We start with a 67-residue minibinder that lays two helices against the GTP-binding protein Era from Alphaproteobacteria.

Here is the starting design: NELQRKKRALYQRYKELLGQKQATFSELLQSGKASQADIRRARSQVEVYQNAVDEYAMERALDAARQ

And here is the target sequence: MTEPRVKSELWVKAQLRLCDMAFLPAVVVRRGDPDAGLVLIKVNRLGRGCELLGRRFNDDGERVWTVIAGGSEPESEASCDAYIARELQIDTDLWVIEIEDAQGQYKPDGQEPLRQKPRS

Co-folded model of the target and the binder:
Amino acid sequence: MTEPRVKSELWVKAQLRLCDMAFLPAVVVRRGDPDAGLVLIKVNRLGRGCELLGRRFNDDGERVWTVIAGGSEPESEASCDAYIARELQIDTDLWVIEIEDAQGQYKPDGQEPLRQKPRS
Amino acid sequence: NELQRKKRALYQRYKELLGQKQATFSELLQSGKASQADIRRARSQVEVYQNAVDEYAMERALDAARQ
């Protein structure tokens, strides 16, 4: 891999700027490693539930944004928060961003996040 | 105009979020049963949103002055 990569802090700041331009509240609730820290994004959809986004490998071996926790249930924010708490115990370099986005305007890297099959 | 309404609404939303975190923190303290980790986490969330409110107001005032 010889591609240039954006340092995590710069990427995070760019996301905050994009949210500000779209009038979406967005905060960094946990600062991680500025160079290479992984990023989780908690998106609160206000009445439509809360989703946690993380990068995961797809079938083609590419890292894509994926809904890794939460959903449309009323307790989905608690599920996202529990996932974040567990991940922070394992990865202390992790960034956590929280965004309110009722209409689904925010798309990290301009990509609609991959949603896994529903589980009961 | 619509743009200014959206900017004011955004700032008010940040302040509402801060208020929610302050209420959560107060409730944990009142319970008397919250762990130290829960108290630290709640306090940290208040600080994060307080800083966001302050930074948002300052950044937008500076941007407006430059335009």
């Amino acid at each position: 891999m010889t591609e240039p990569r954006v340092k995590s802090e710069l990427w995070v700041k760019a996301q905050l700027r994009l949210c500000d331009m779209a009038f979406l509240p967005a905060v960094v609730v946990r600062r991680g490693d500025p160079d290479a820290g992984l990023v989780l994004i908690k998106v609160n959809r206000l009445g439509r539930g809360c989703e946690l986004l993380g990068r995961r490998f797809n079938d083609d071996g590419e890292r894509v944004w994926t809904v890794i926790a939460g959903g449309s249930e009323p307790e989905s924010e608690a599920s996202c928060d529990a996932y974040i708490a567990r991940e922070l115990q394992i990865d202390t370099d992790l960034w956590v961003i929280e965004i309110e986005d009722a209409q689904g305007q925010y798309k990290p890297d301009g990509q609609e996040p991959l949603r896994q099959k529903p589980r009961s | 105009n619509e743009l200014q309404r959206k900017k004011r609404a955004l700032y008010q939303r940040y302040k509402e979020l801060l208020g929610q975190k302050q209420a959560t923190f107060s409730e944990l303290l009142q319970s008397g049963k919250a762990s130290q980790a829960d108290i630290r986490r709640a306090r940290s969330q208040v600080e994060v949103y307080q800083n966001a409110v302050d930074e948002y107001a300052m950044e937008r005032a500076l941007d407006a002055a430059r335009q």

Nothing is measured in a lab: both structures and outcomes are computed predictions.

On the binder's first helix, Leu3, Lys6 and Leu10 gather around target Phe23, while Leu10, Arg13, Tyr14 and Leu17 cover target Pro25. Arg13 also forms a salt bridge with target Glu100, and Tyr14 hydrogen-bonds to the backbone of target Ala26. From the second helix, Val48 and Tyr49 rest on the target's strands.

Each design makes one replacement in the parent, meaning the best binder so far.

The first has leucine in place of Tyr49, and its affinity is estimated to be far lower than the parent's. Tyrosine lies against target Val27 and hydrogen-bonds to target Glu98. Leucine has neither ring nor hydroxyl, which may be why this design cannot be placed reliably.

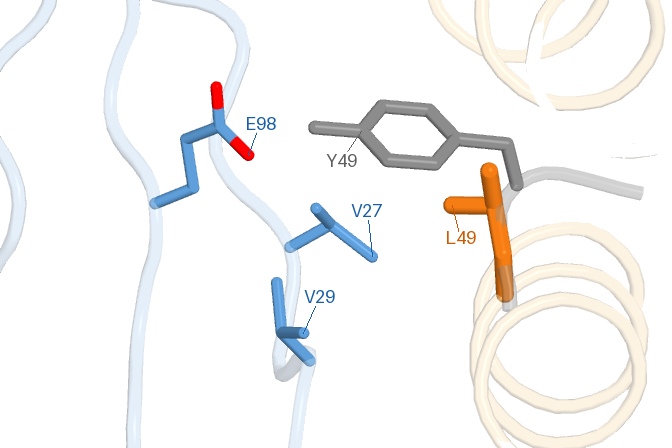
Leucine (orange) in place of binder Tyr49 (gray), with target Val27, Val29 and Glu98 (blue). Only one of the repeated predictions is pictured each time, with dashes for its possible hydrogen bonds; only those that persist from model to model count as bonds in the text.

With lysine in place of Tyr56, computed affinity improves greatly over the parent. Tyrosine only grazes target Asp20, whereas lysine forms a salt bridge with it. That attraction apparently outweighs the approach of the binder's negative Glu59 to the same aspartate. This design becomes the parent.

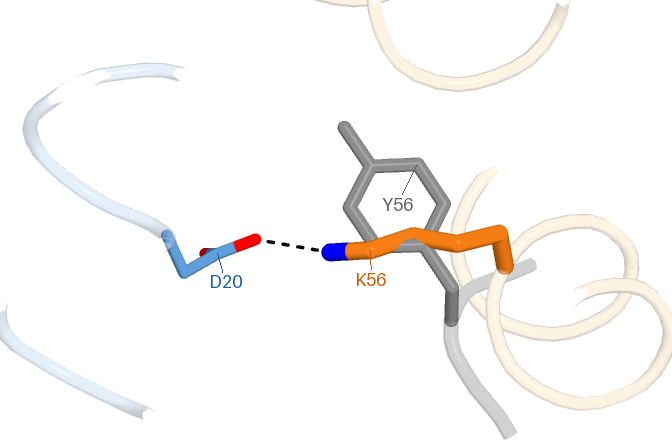
Lysine in place of Tyr56, with target Asp20.

Next comes arginine in place of Leu17, and the predicted outcome for binding is a steep decline. Leucine sits against target Pro25 and Glu100. With arginine the binder sits differently, pairing the new charge with target Glu77 but bringing it near the target's positive Lys42. The salt bridge seems poor compensation for the lost fit.

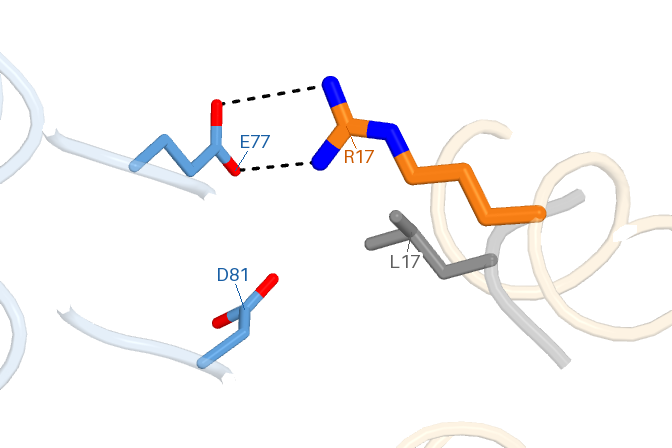
Arginine in place of Leu17, with the parent overlaid on the new pose, beside target Glu77 and Asp81.

Phenylalanine in place of Tyr14 seems to hurt predicted binding. The ring still covers target Pro25, but the hydrogen bond to the backbone of target Ala26 is gone. Since only the hydroxyl differs, that bond probably matters.

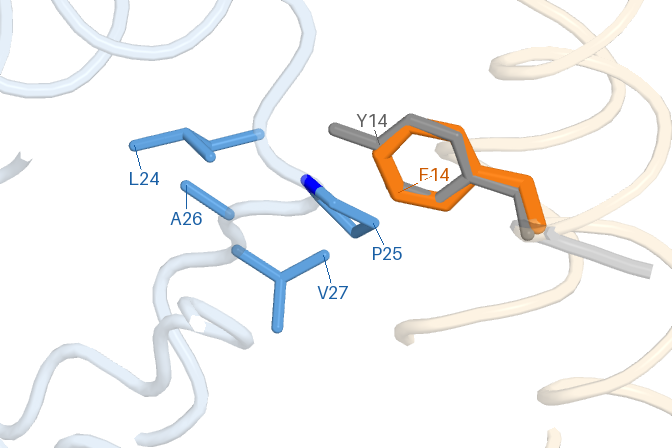
Phenylalanine in place of Tyr14, with target Leu24, Pro25, Ala26 and Val27.

Introduced into the parent, tyrosine in place of Leu17 produces a large loss in modelled binding. It keeps contact with target Glu100 and adds a hydrogen bond to target Glu98, but leaves target Pro25, while binder Val48 loses target Val29. The ring may be too bulky here.

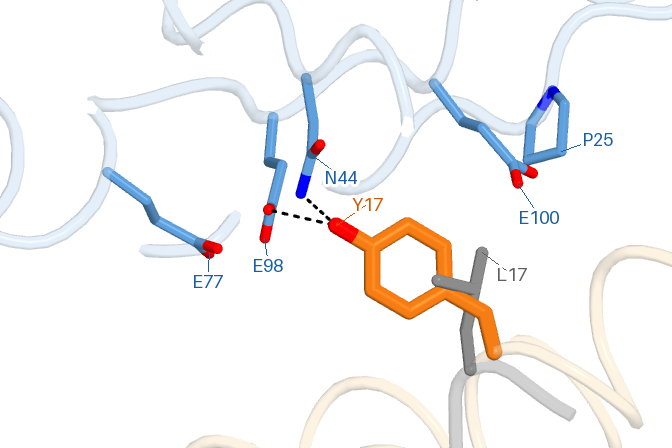
Tyrosine in place of Leu17, with target Pro25, Glu98 and Glu100.

With lysine in place of Leu10, predicted binding trails far behind the parent's. Leucine spans target Phe23 and Pro25, and with lysine no dependable arrangement emerges. A charge is presumably costly to bury against these nonpolar rings.

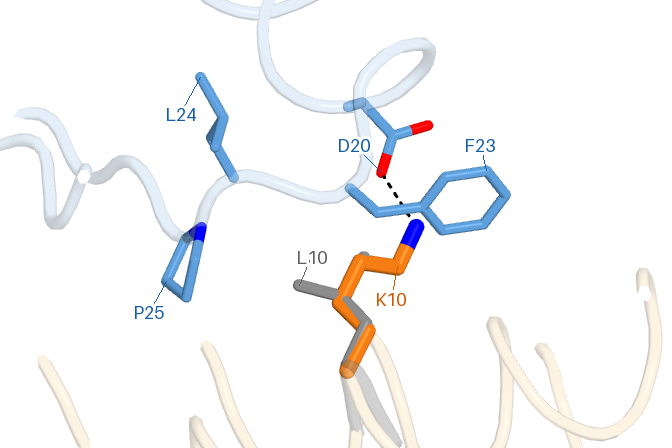
Lysine in place of Leu10, with target Asp20, Phe23, Leu24 and Pro25.

For glutamine in place of Tyr14, affinity is estimated to be far below the parent's. Glutamine only brushes target Pro25 and Ala26, keeping neither the packing nor the backbone hydrogen bond. Phenylalanine's smaller loss suggests that ring and hydroxyl each contribute.

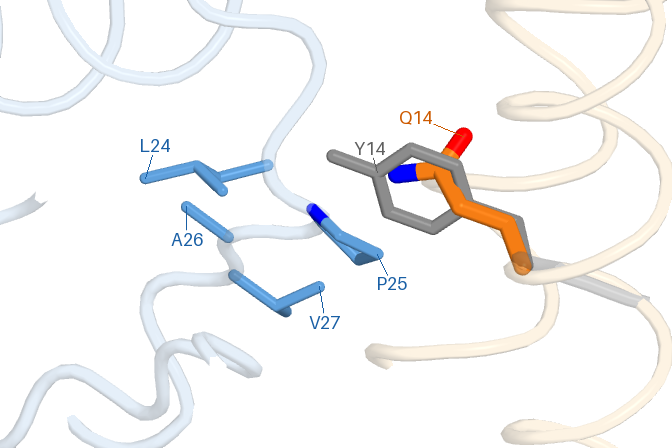
Glutamine in place of Tyr14, with target Leu24, Pro25, Ala26 and Val27.

With phenylalanine in place of Lys6, computed affinity declines sharply. Lysine leans on target Phe23, and the new ring reaches target Met21 as well. Its neighbours rearrange: Ala9 meets target Phe23, and Leu10 and Tyr14 reach target Asp20, but Leu3 loses target Phe23 and Leu10 loses target Pro25. The new contacts may be worth less than those they displace.

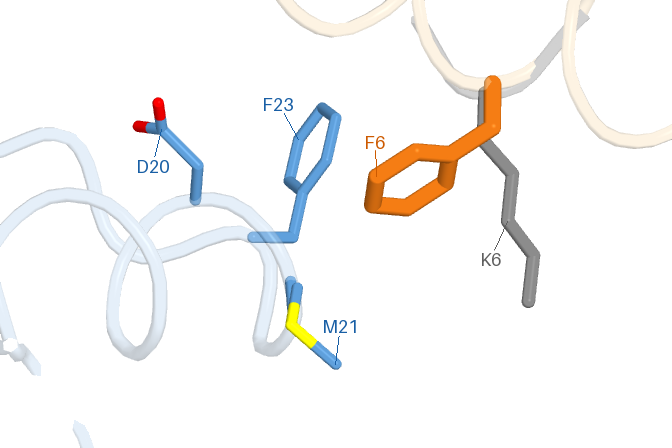
Phenylalanine in place of Lys6, with the parent overlaid on the new pose, beside target Asp20, Met21 and Phe23.

Now take phenylalanine in place of Lys21. The expected outcome for binding is a large decline. In the parent, this lysine forms a salt bridge with target Glu98. An uncharged ring cannot do that, which may explain why the binder's placement becomes uncertain.

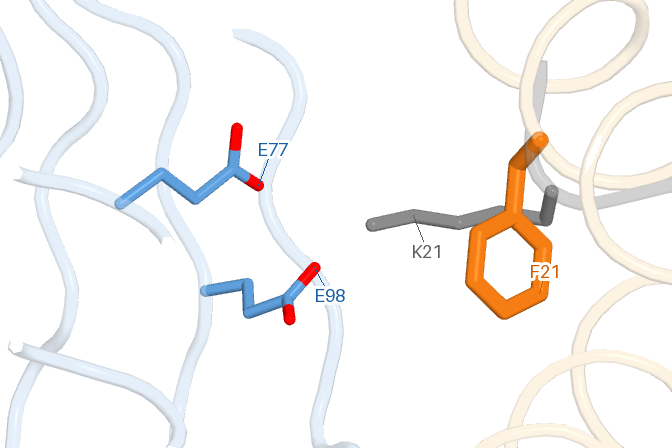
Phenylalanine in place of Lys21, overlaid on the parent's pose, with target Glu77 and Glu98.

Leucine in place of Arg13 seems to hurt predicted binding badly. Arginine lies along target Pro25 and Glu100 and pairs with the latter's charge. The leucine design finds no convincing fit, plausibly because both reach and charge are missing.

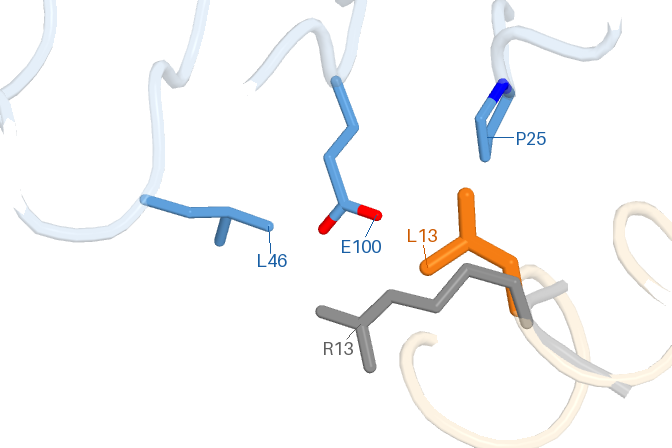
Leucine in place of Arg13, overlaid on the parent's pose, with target Pro25, Leu46 and Glu100.

Introduced into the parent, asparagine in place of Lys56 produces a loss in computed binding. Shorter and neutral, it gives up the salt bridge to target Asp20 and makes no lasting contact. This supports the idea that lysine's advantage over tyrosine comes at least partly from charge.

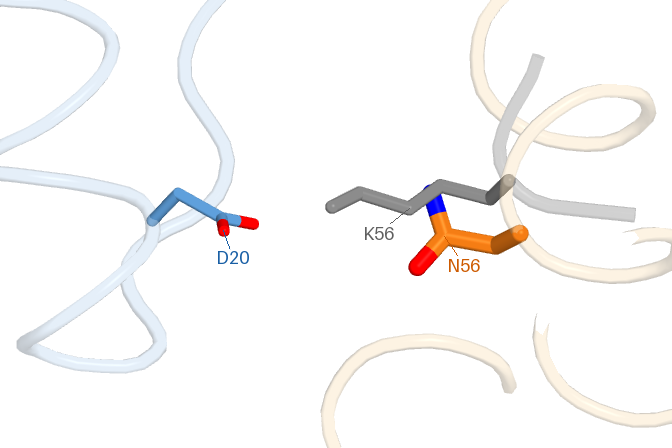
Asparagine in place of Lys56, with target Asp20.

With alanine in place of Val48, predicted binding surpasses the parent's. Alanine still touches target Val27 and Val29, and binder Gln45 now reaches that same Val29. The smaller side chain may let the helix settle closer, and alanine generally suits helices better than valine does. We carry this design forward as the parent.

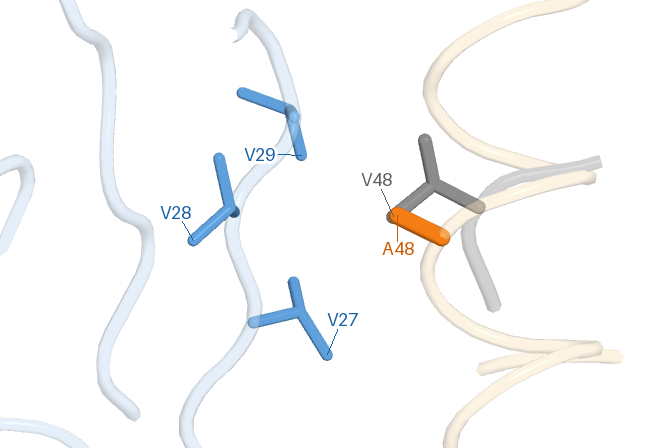
Alanine in place of Val48, with target Val27, Val28 and Val29.

For serine in place of Leu17, affinity is estimated to be far lower than the parent's. Leucine rests on target Pro25, while the small, polar serine leaves the binder without a clear seat. Taken with arginine and tyrosine, this suggests a need for a medium-sized nonpolar side chain.

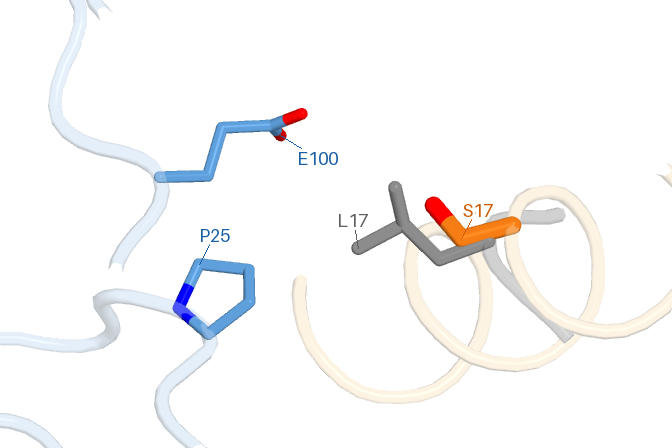
Serine in place of Leu17, overlaid on the parent's pose, with target Pro25 and Glu100.

With leucine in place of Arg60, computed affinity is on par with the parent's. Neither side chain touches the target consistently, which probably explains the tolerance. Elsewhere, binder Lys21 picks up a salt bridge to target Glu98 but also approaches the positive target Lys42. The parent keeps its arginine.

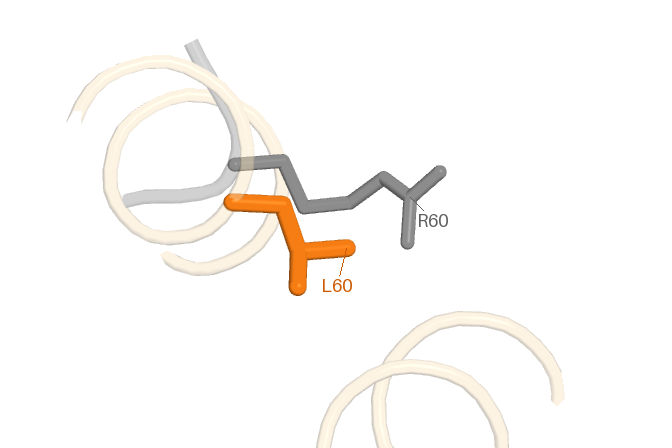
Leucine in place of Arg60, with no target residue near enough to draw.

The next replacement is tyrosine in place of Arg41, and the predicted outcome for binding is an improvement. Arginine rests only on target Ala85. Tyrosine nestles among target Val29, Asp81, Ile84, Ala85, Leu88 and Val96 and hydrogen-bonds to target Glu98, so a ring with a polar tip appears to suit this largely nonpolar pocket. Meanwhile, binder Ala37 meets target Ala85, and binder Lys21 pairs with target Glu77 while sitting near target Lys42. This becomes the parent.

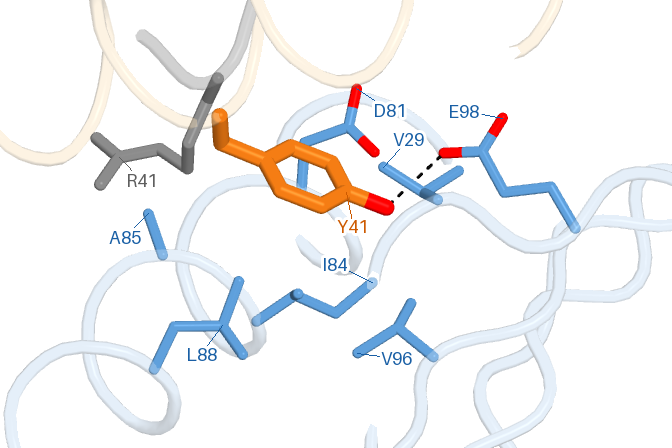
Tyrosine in place of Arg41, with target Val29, Asp81, Ile84, Ala85, Leu88, Val96 and Glu98.

Lysine in place of Asp38 seems to make no real difference to predicted binding. Both side chains merely skim target Ala82 and Ala85, so the reversed charge probably has little to act on. The replacement is not kept.

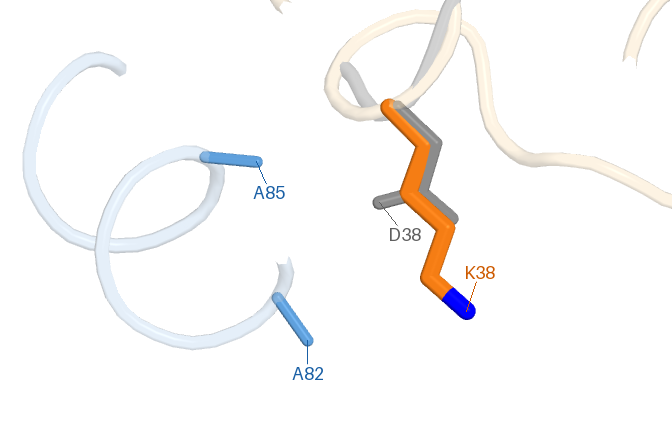
Lysine in place of Asp38, with target Ala82 and Ala85.

The best design of the series therefore has tyrosine in place of Arg41, alanine in place of Val48 and lysine in place of Tyr56. It is predicted to bind far better than the starting design, and its interface is modelled with confidence.

Here is its sequence: NELQRKKRALYQRYKELLGQKQATFSELLQSGKASQADIRYARSQVEAYQNAVDEKAMERALDAARQ

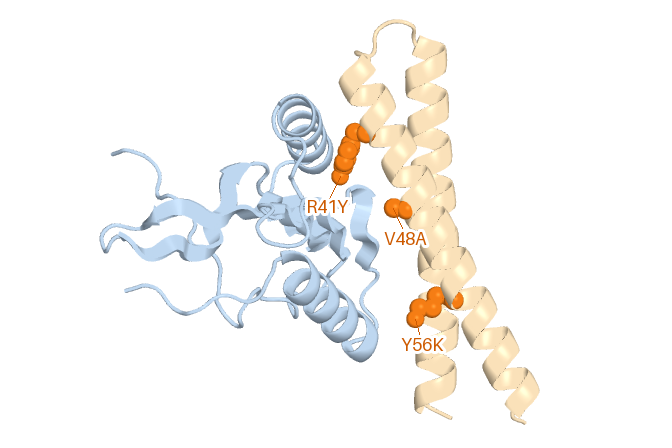
The final complex, with the target pale blue, the binder pale orange and side chains that differ from the start as orange spheres.

So what does this target want? On the binder's first helix, the predictions favor nonpolar cover for target Phe23 and Pro25, notably from Leu10 and Leu17, with Leu3 and Lys6 alongside. They favor tyrosine at position 14 for its ring and its backbone hydrogen bond, and long, positive side chains facing the target's acids: Arg13 at target Glu100, and Lys21 at target Glu77 or Glu98.

On the second helix, they favor Lys56 opposite target Asp20, a small residue at 48 against the target's valines, and tyrosines at 41 and 49, which cover nonpolar surface and join binder Gln45 in hydrogen-bonding to target Glu98. Binder positions 38 and 60 appear indifferent to the replacements tried.

The predictions argue against giving up those salt bridges or tyrosines, putting a charge at binder position 10 or an aromatic ring at 6, and placing anything charged, bulky or small and polar at 17. An added contact seems worthwhile only when the existing packing survives.